The target was a glycosyltransferase from candidate-phyla bacteria, or possibly one domain of it.

Target sequence: MEESLSLIQGSIENKTPSTLFHLSVDCVCIASSDKELDGIYRKSTLVLPDGMLLVWTSRLLGTPLKEKISGPDLLPKICEMSAKKDYRIFLLGGREGVAEKAARVLQNRYKGLKIAGYSHGYFNKEGAENSRVIETIRDKKPDILVVAFGTPLQEKWIFNNLDSFNLPLCCIGVGAAIDFISGNIQRAPEWMQKNGLEWLFRLVSEPGRLWKRYLVKDMKFFYLILRHIIDKKKIYL

Starting minibinder sequence: MSEDENLKEFKEYLDSHIEYVDLERLNFNIERVKIELELIKEFKDFIDGPDELIELYEKLIELLEEFREKVKEYKAKQ

All structures and binding outcomes described here were predicted by computer rather than measured.

The first mutant combined N6F, H17Y and E36S, and its computed binding fell far below that of the starting design. Binder residues Asn6 and His17 had rested on the target's Trp191 and Val204, respectively, while Glu36 had only grazed the target. The mutant could not be placed reliably, leaving the loss unexplained, and the starting sequence remained the working design.

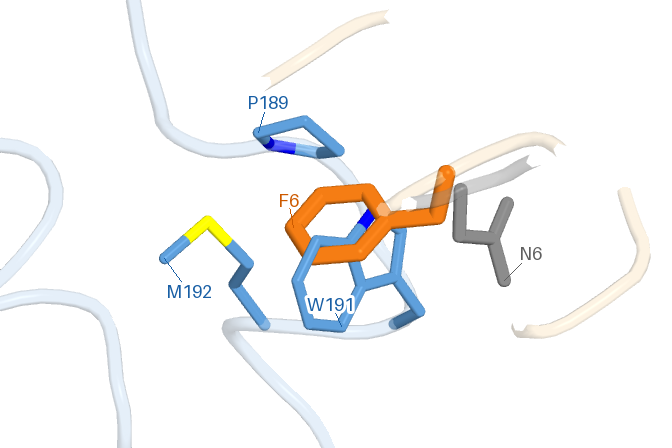
N6F, laid onto the earlier pose near target Pro189, Trp191 and Met192, with the old side chain gray, the new one orange and target residues blue. Each close-up shows one of several predicted models, with close polar atoms joined by dashes; only those that persist from model to model count as bonds in the text.

With E24D, E42Q and L64F, computed binding went down. The binder's Glu24 had formed a salt bridge with target Lys212, and its Leu64 had touched target Leu200. A shorter acid or a bulkier ring may have fitted poorly, but no dependable pose emerged to show this, and the mutations were dropped.

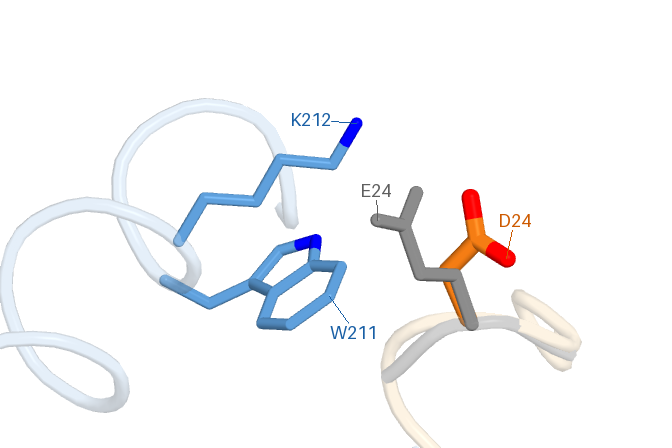
E24D beside target Trp211 and Lys212.

R32Y, F46E and L56N together sent computed binding sharply down and were discarded. They removed the binder charge that had paired with target Asp218, along with hydrophobic side chains lying against target Leu60 and Trp191. Any of these losses could have mattered, and the mutant's placement was uncertain.

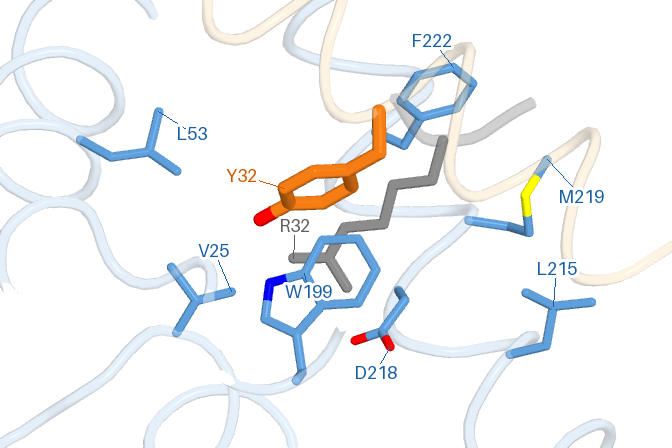
R32Y among target Trp199, Leu215, Asp218, Met219 and Phe222.

For E24F, R32W and E36M, computed binding declined, and the working design stood. The binder's Trp32 spread across target Trp199, Leu215, Asp218, Met219 and Phe222, and its Met36 reached target Leu53 and Phe222. However, the salt bridges to target Lys212 and Asp218 disappeared, as did some contacts elsewhere, perhaps outweighing the added hydrophobic packing.

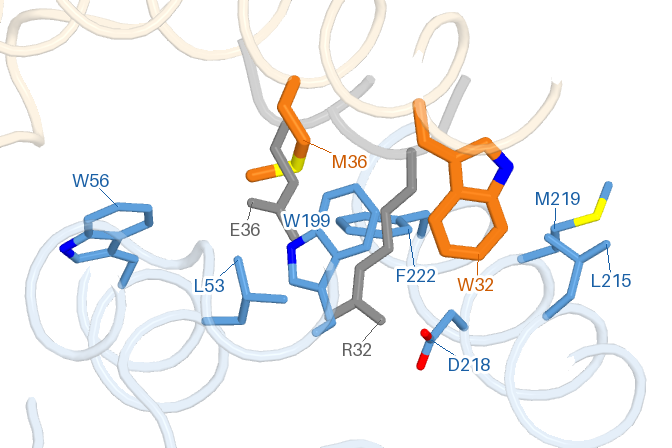
R32W and E36M with target Leu53, Trp199, Asp218 and Phe222.

Pairing E36D with L60F brought computed binding steeply down. Binder Leu60 had nestled against target Leu197 and Leu200, where a phenyl ring might be too large, and binder Asp36 kept a charge near hydrophobic surface. Without a trustworthy pose, both explanations remained conjecture. Neither mutation was kept.

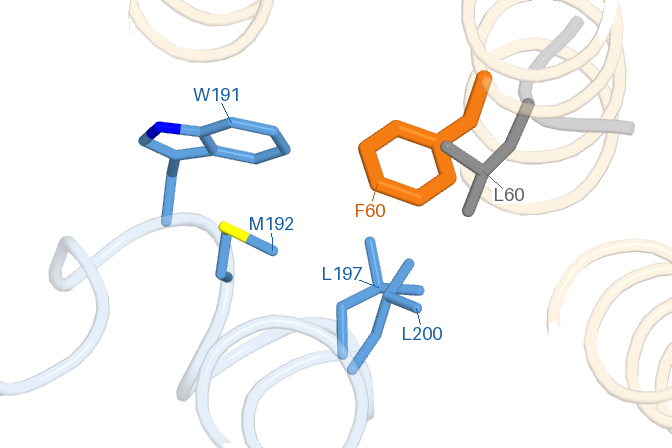
L60F near target Trp191, Met192, Leu197 and Leu200.

The next mutant carried E36M, L39I and I47V, and computed binding went up. Where the binder's Glu36 and Leu39 had made only glancing contact, Met36 settled against target Trp199 and Met219, and Ile39 met target Tyr223. Binder Val47 preserved the contact with target Trp56, and binder Tyr57 gained a hydrogen bond to the backbone of target Asn195. Replacing an acid with a flexible nonpolar chain plausibly suited this hydrophobic patch, although E36M had also appeared in an unsuccessful mutant and could not be credited alone. All three mutations entered the working design.

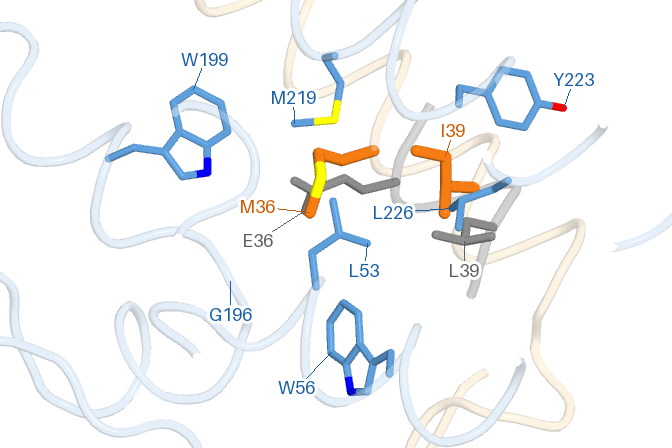
E36M and L39I with target Leu53, Trp199, Met219 and Tyr223.

Adding Y20K and N29A raised computed binding. Binder Asn29 had lain against target Trp199 and Leu200, and Ala29 retained the tryptophan contact. Alanine favors helices and may have spared the cost of burying a polar amide. Binder Lys20 merely brushed target Pro207, but the binder's Arg25 gained a hydrogen bond to that proline's backbone, and its Leu14 reached target Val204. This mutant became the working design.

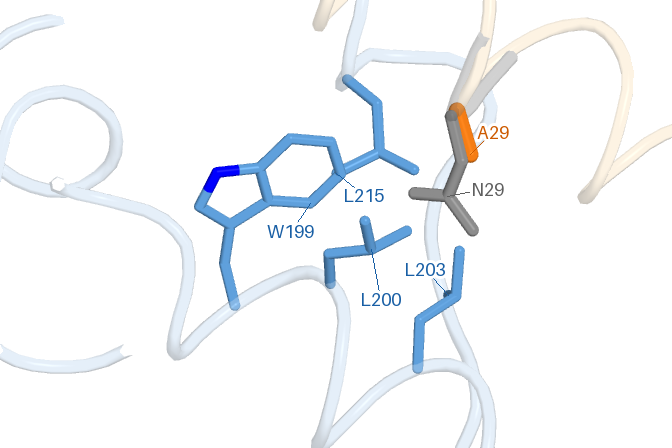
N29A beside target Trp199, Leu200, Leu203 and Leu215.

When E42R, F43L and L53M were introduced, computed binding went down, so they were set aside. In the working design, binder Glu42 now bonded to target Tyr223 and Arg227, while binder Phe43 lay among target Leu60, Tyr223, Leu226, Arg227 and Ile230. In the mutant, the pose shifted, both replacements touched target Ile229, and binder Met53 lacked the leucine's contact with target Trp56. Charge reversal and loss of the ring may both have unsettled this region.

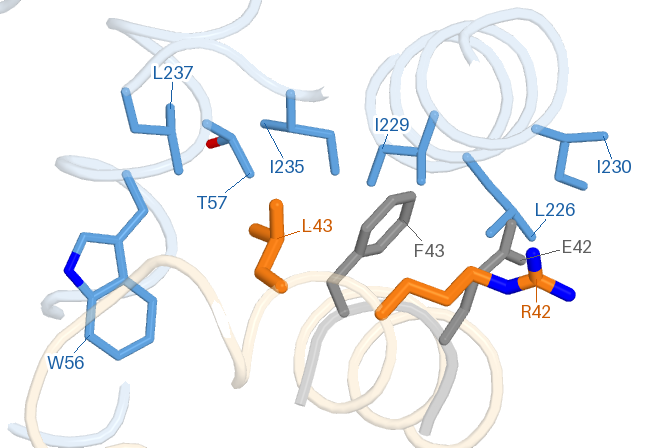
F43L and E42R with target Trp56, Leu226, Ile229 and Ile230.

Y13S with L56Q lowered computed binding greatly and was rejected. Binder Tyr13 had covered target Phe201, Val204 and Ser205, whereas serine made no lasting contact. Binder Gln56 formed a hydrogen bond to target Asn195 but gave up the leucine's packing against target Trp191. Both changes shed nonpolar contact, a likely source of the loss.

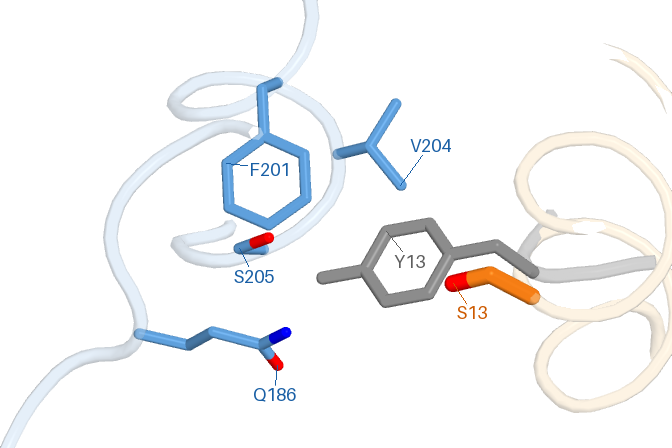
Y13S near target Gln186, Phe201, Val204 and Ser205.

After E31K, E42K and Y57N, computed binding dropped far below that of the working design, which was retained. The binder's Glu31 and Glu42 had paired with target Lys220 and Arg227, respectively, and neither lysine held a contact, consistent with repulsion between like charges. Binder Asn57 also lost the tyrosine's hydrogen bond to target Asn195 and scarcely reached target Leu197.

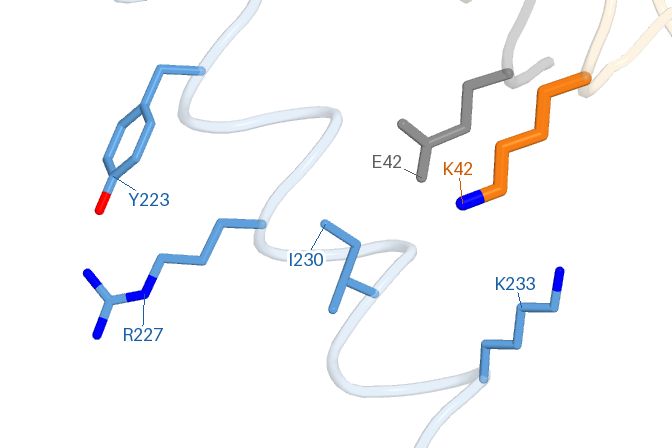
E42K with target Tyr223, Arg227, Ile230 and Lys233.

R25E and V47R left computed binding essentially unchanged and were not adopted. Binder Glu25 exchanged the arginine's hydrogen bond to the backbone of target Pro207 for bonds to the backbone of target Gly208 and Arg209. Binder Arg47 lost the valine's contact with target Trp56. Either both positions were tolerant, or a gain offset a loss.

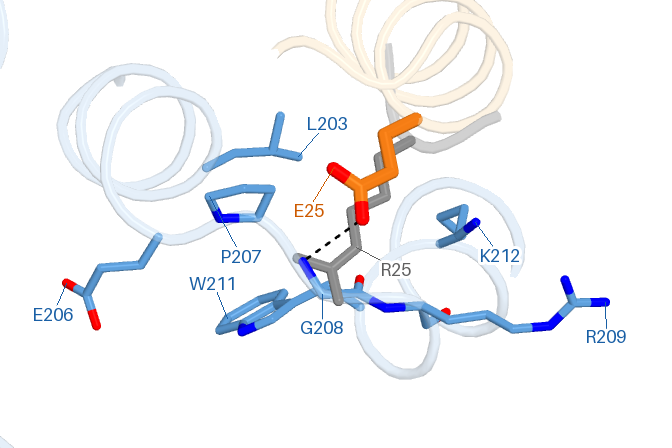
R25E beside target Pro207, Gly208, Arg209, Trp211 and Lys212.

In the mutant bearing V33M and F46K, computed binding went down by a wide margin. Binder Met33 added a contact with target Leu197. Binder Lys46 kept its backbone hydrogen bond to target Arg59 but lost the ring's packing against target Leu60, and a positive charge beside that arginine was probably unfavorable. Neither mutation was carried forward.

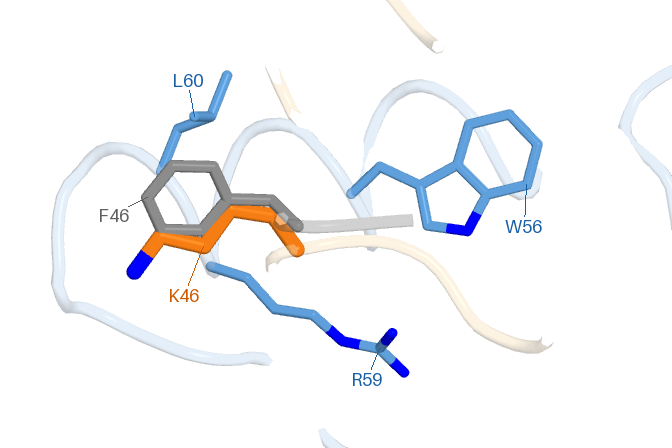
F46K with target Trp56, Arg59 and Leu60.

E24M and L56H reduced computed binding, leaving the working design in place. Binder position 24 had no persistent contact before or after the change. Binder His56, like the earlier glutamine, bonded to target Asn195 while losing target Trp191, again suggesting that a polar bond was a poor substitute for the leucine's packing.

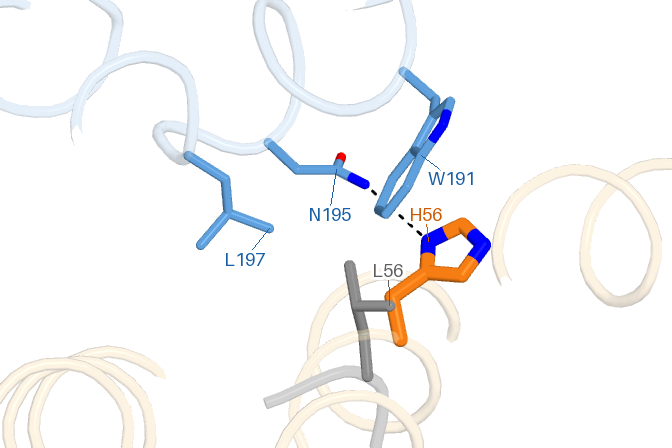
L56H near target Trp191, Asn195 and Leu197.

Combining E42K, F43Y and D48E produced a large fall in computed binding, and none was kept. Binder Glu48 preserved the salt bridge to target Arg59, but binder Lys42 again lost target Tyr223 and Arg227. Of the phenylalanine's partners, binder Tyr43 retained only target Leu60, possibly because its hydroxyl was hard to accommodate in a largely nonpolar site.

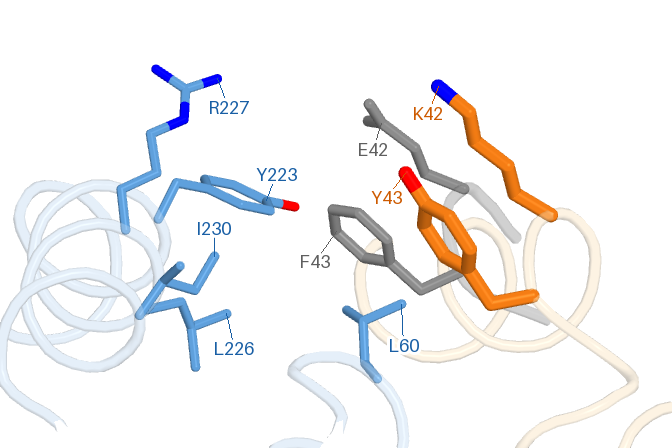
F43Y and E42K among target Leu60, Tyr223, Leu226, Arg227 and Ile230.

With I39V and Y57T, computed binding went down steeply, and the mutant was discarded. The binder's Ile39 had leaned on target Met219 and Tyr223, and its Tyr57 had engaged target Asn195 and Leu197. Neither replacement stayed in contact, presumably because the shorter side chains could not span the gap.

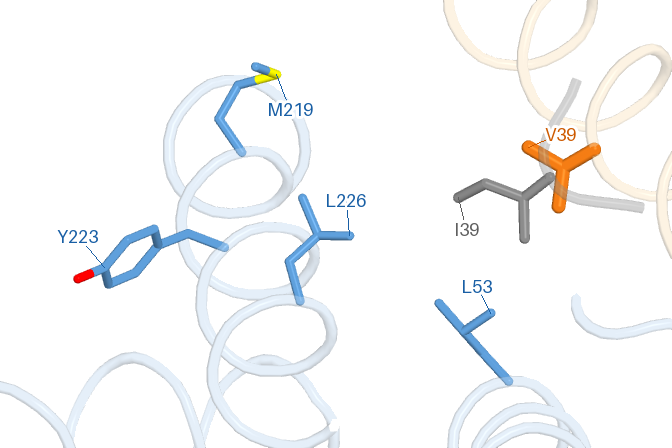
I39V beside target Leu53, Met219, Tyr223 and Leu226.

The pair E42N and F46Y moved computed binding down and was not retained. Binder Tyr46 kept the phenylalanine's contacts and added a hydrogen bond to target Lys232, while binder Asn42 bonded to target Lys233. These gains apparently did not make up for the lost salt bridges to target Arg227 and Lys220.

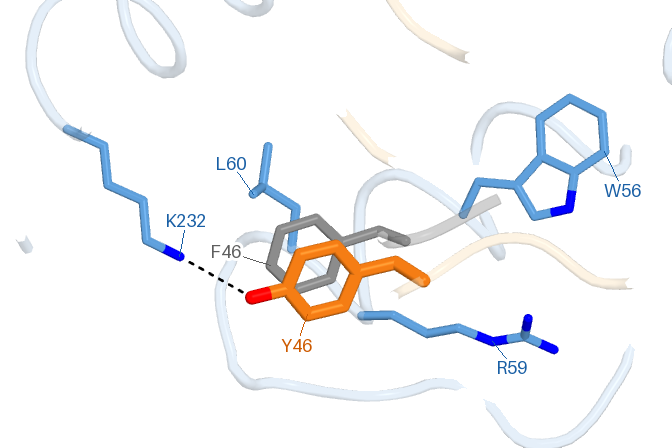
F46Y with target Trp56, Arg59, Leu60 and Lys232.

Under Y13L and R25L, computed binding held roughly level, and the working design stayed as it was. Unlike the earlier serine, binder Leu13 still touched target Phe201 and Val204, suggesting that nonpolar bulk could stand in for the ring. Binder Leu25 traded the arginine's contacts with target Pro207 and Trp211 for packing against target Leu203 and Lys212.

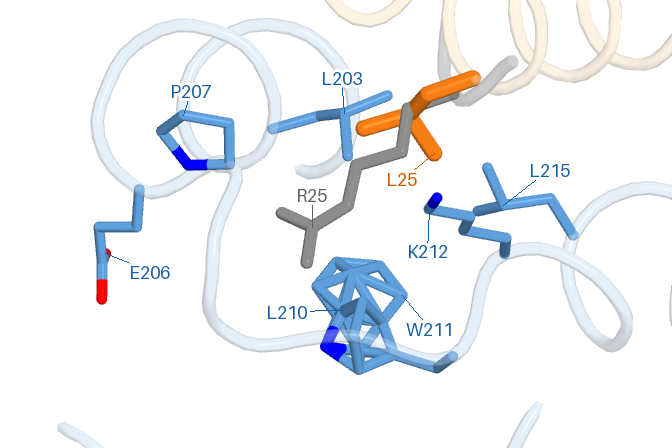
R25L near target Leu203, Pro207, Trp211 and Lys212.

The best design overall thus carried Y20K, N29A, E36M, L39I and I47V. Its computed binding was far above that of the starting design, and its interface was predicted with confidence.

Final sequence: MSEDENLKEFKEYLDSHIEKVDLERLNFAIERVKIMLEIIKEFKDFVDGPDELIELYEKLIELLEEFREKVKEYKAKQ

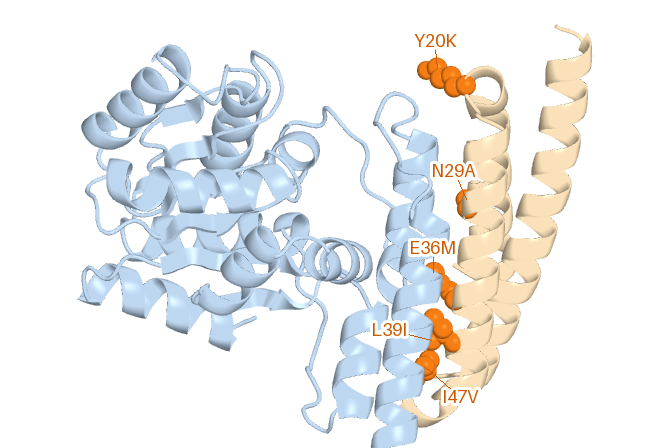
The final complex, with the target pale blue, the binder pale orange and the side chains that differ from the start as orange spheres.

The predictions favored a broad hydrophobic binder face bordered by complementary charges. On the binder's second helix, this meant small Ala29 and nonpolar Met36 against target Trp199, Ile39 against target Met219 and Tyr223, and the rings of Phe43 and Phe46 around target Leu60. Its first helix supplied Phe10 for the patch around target Trp191, and a tyrosine or leucine at position 13 for target Phe201 and Val204. Its third helix set Leu56 on target Trp191 and Leu60 on target Leu197 and Leu200, with Tyr57 long enough to reach the backbone of target Asn195. The binder's Glu31, Glu42 and Asp48 paired with target Lys220, Arg227 and Arg59, respectively, and its Arg32 with target Asp26, while binder position 25 appeared to accept varied chemistry.

Because mutations always came in groups, individual preferences remained inferences. Within that limit, the predictions argued against positive charges at binder positions 31 and 42, aromatic replacements at 32, leucine or tyrosine at 43, charged residues at 46, polar residues at 56, and small side chains at 13, 39 and 57. New hydrogen bonds generally did not compensate for lost hydrophobic packing or salt bridges.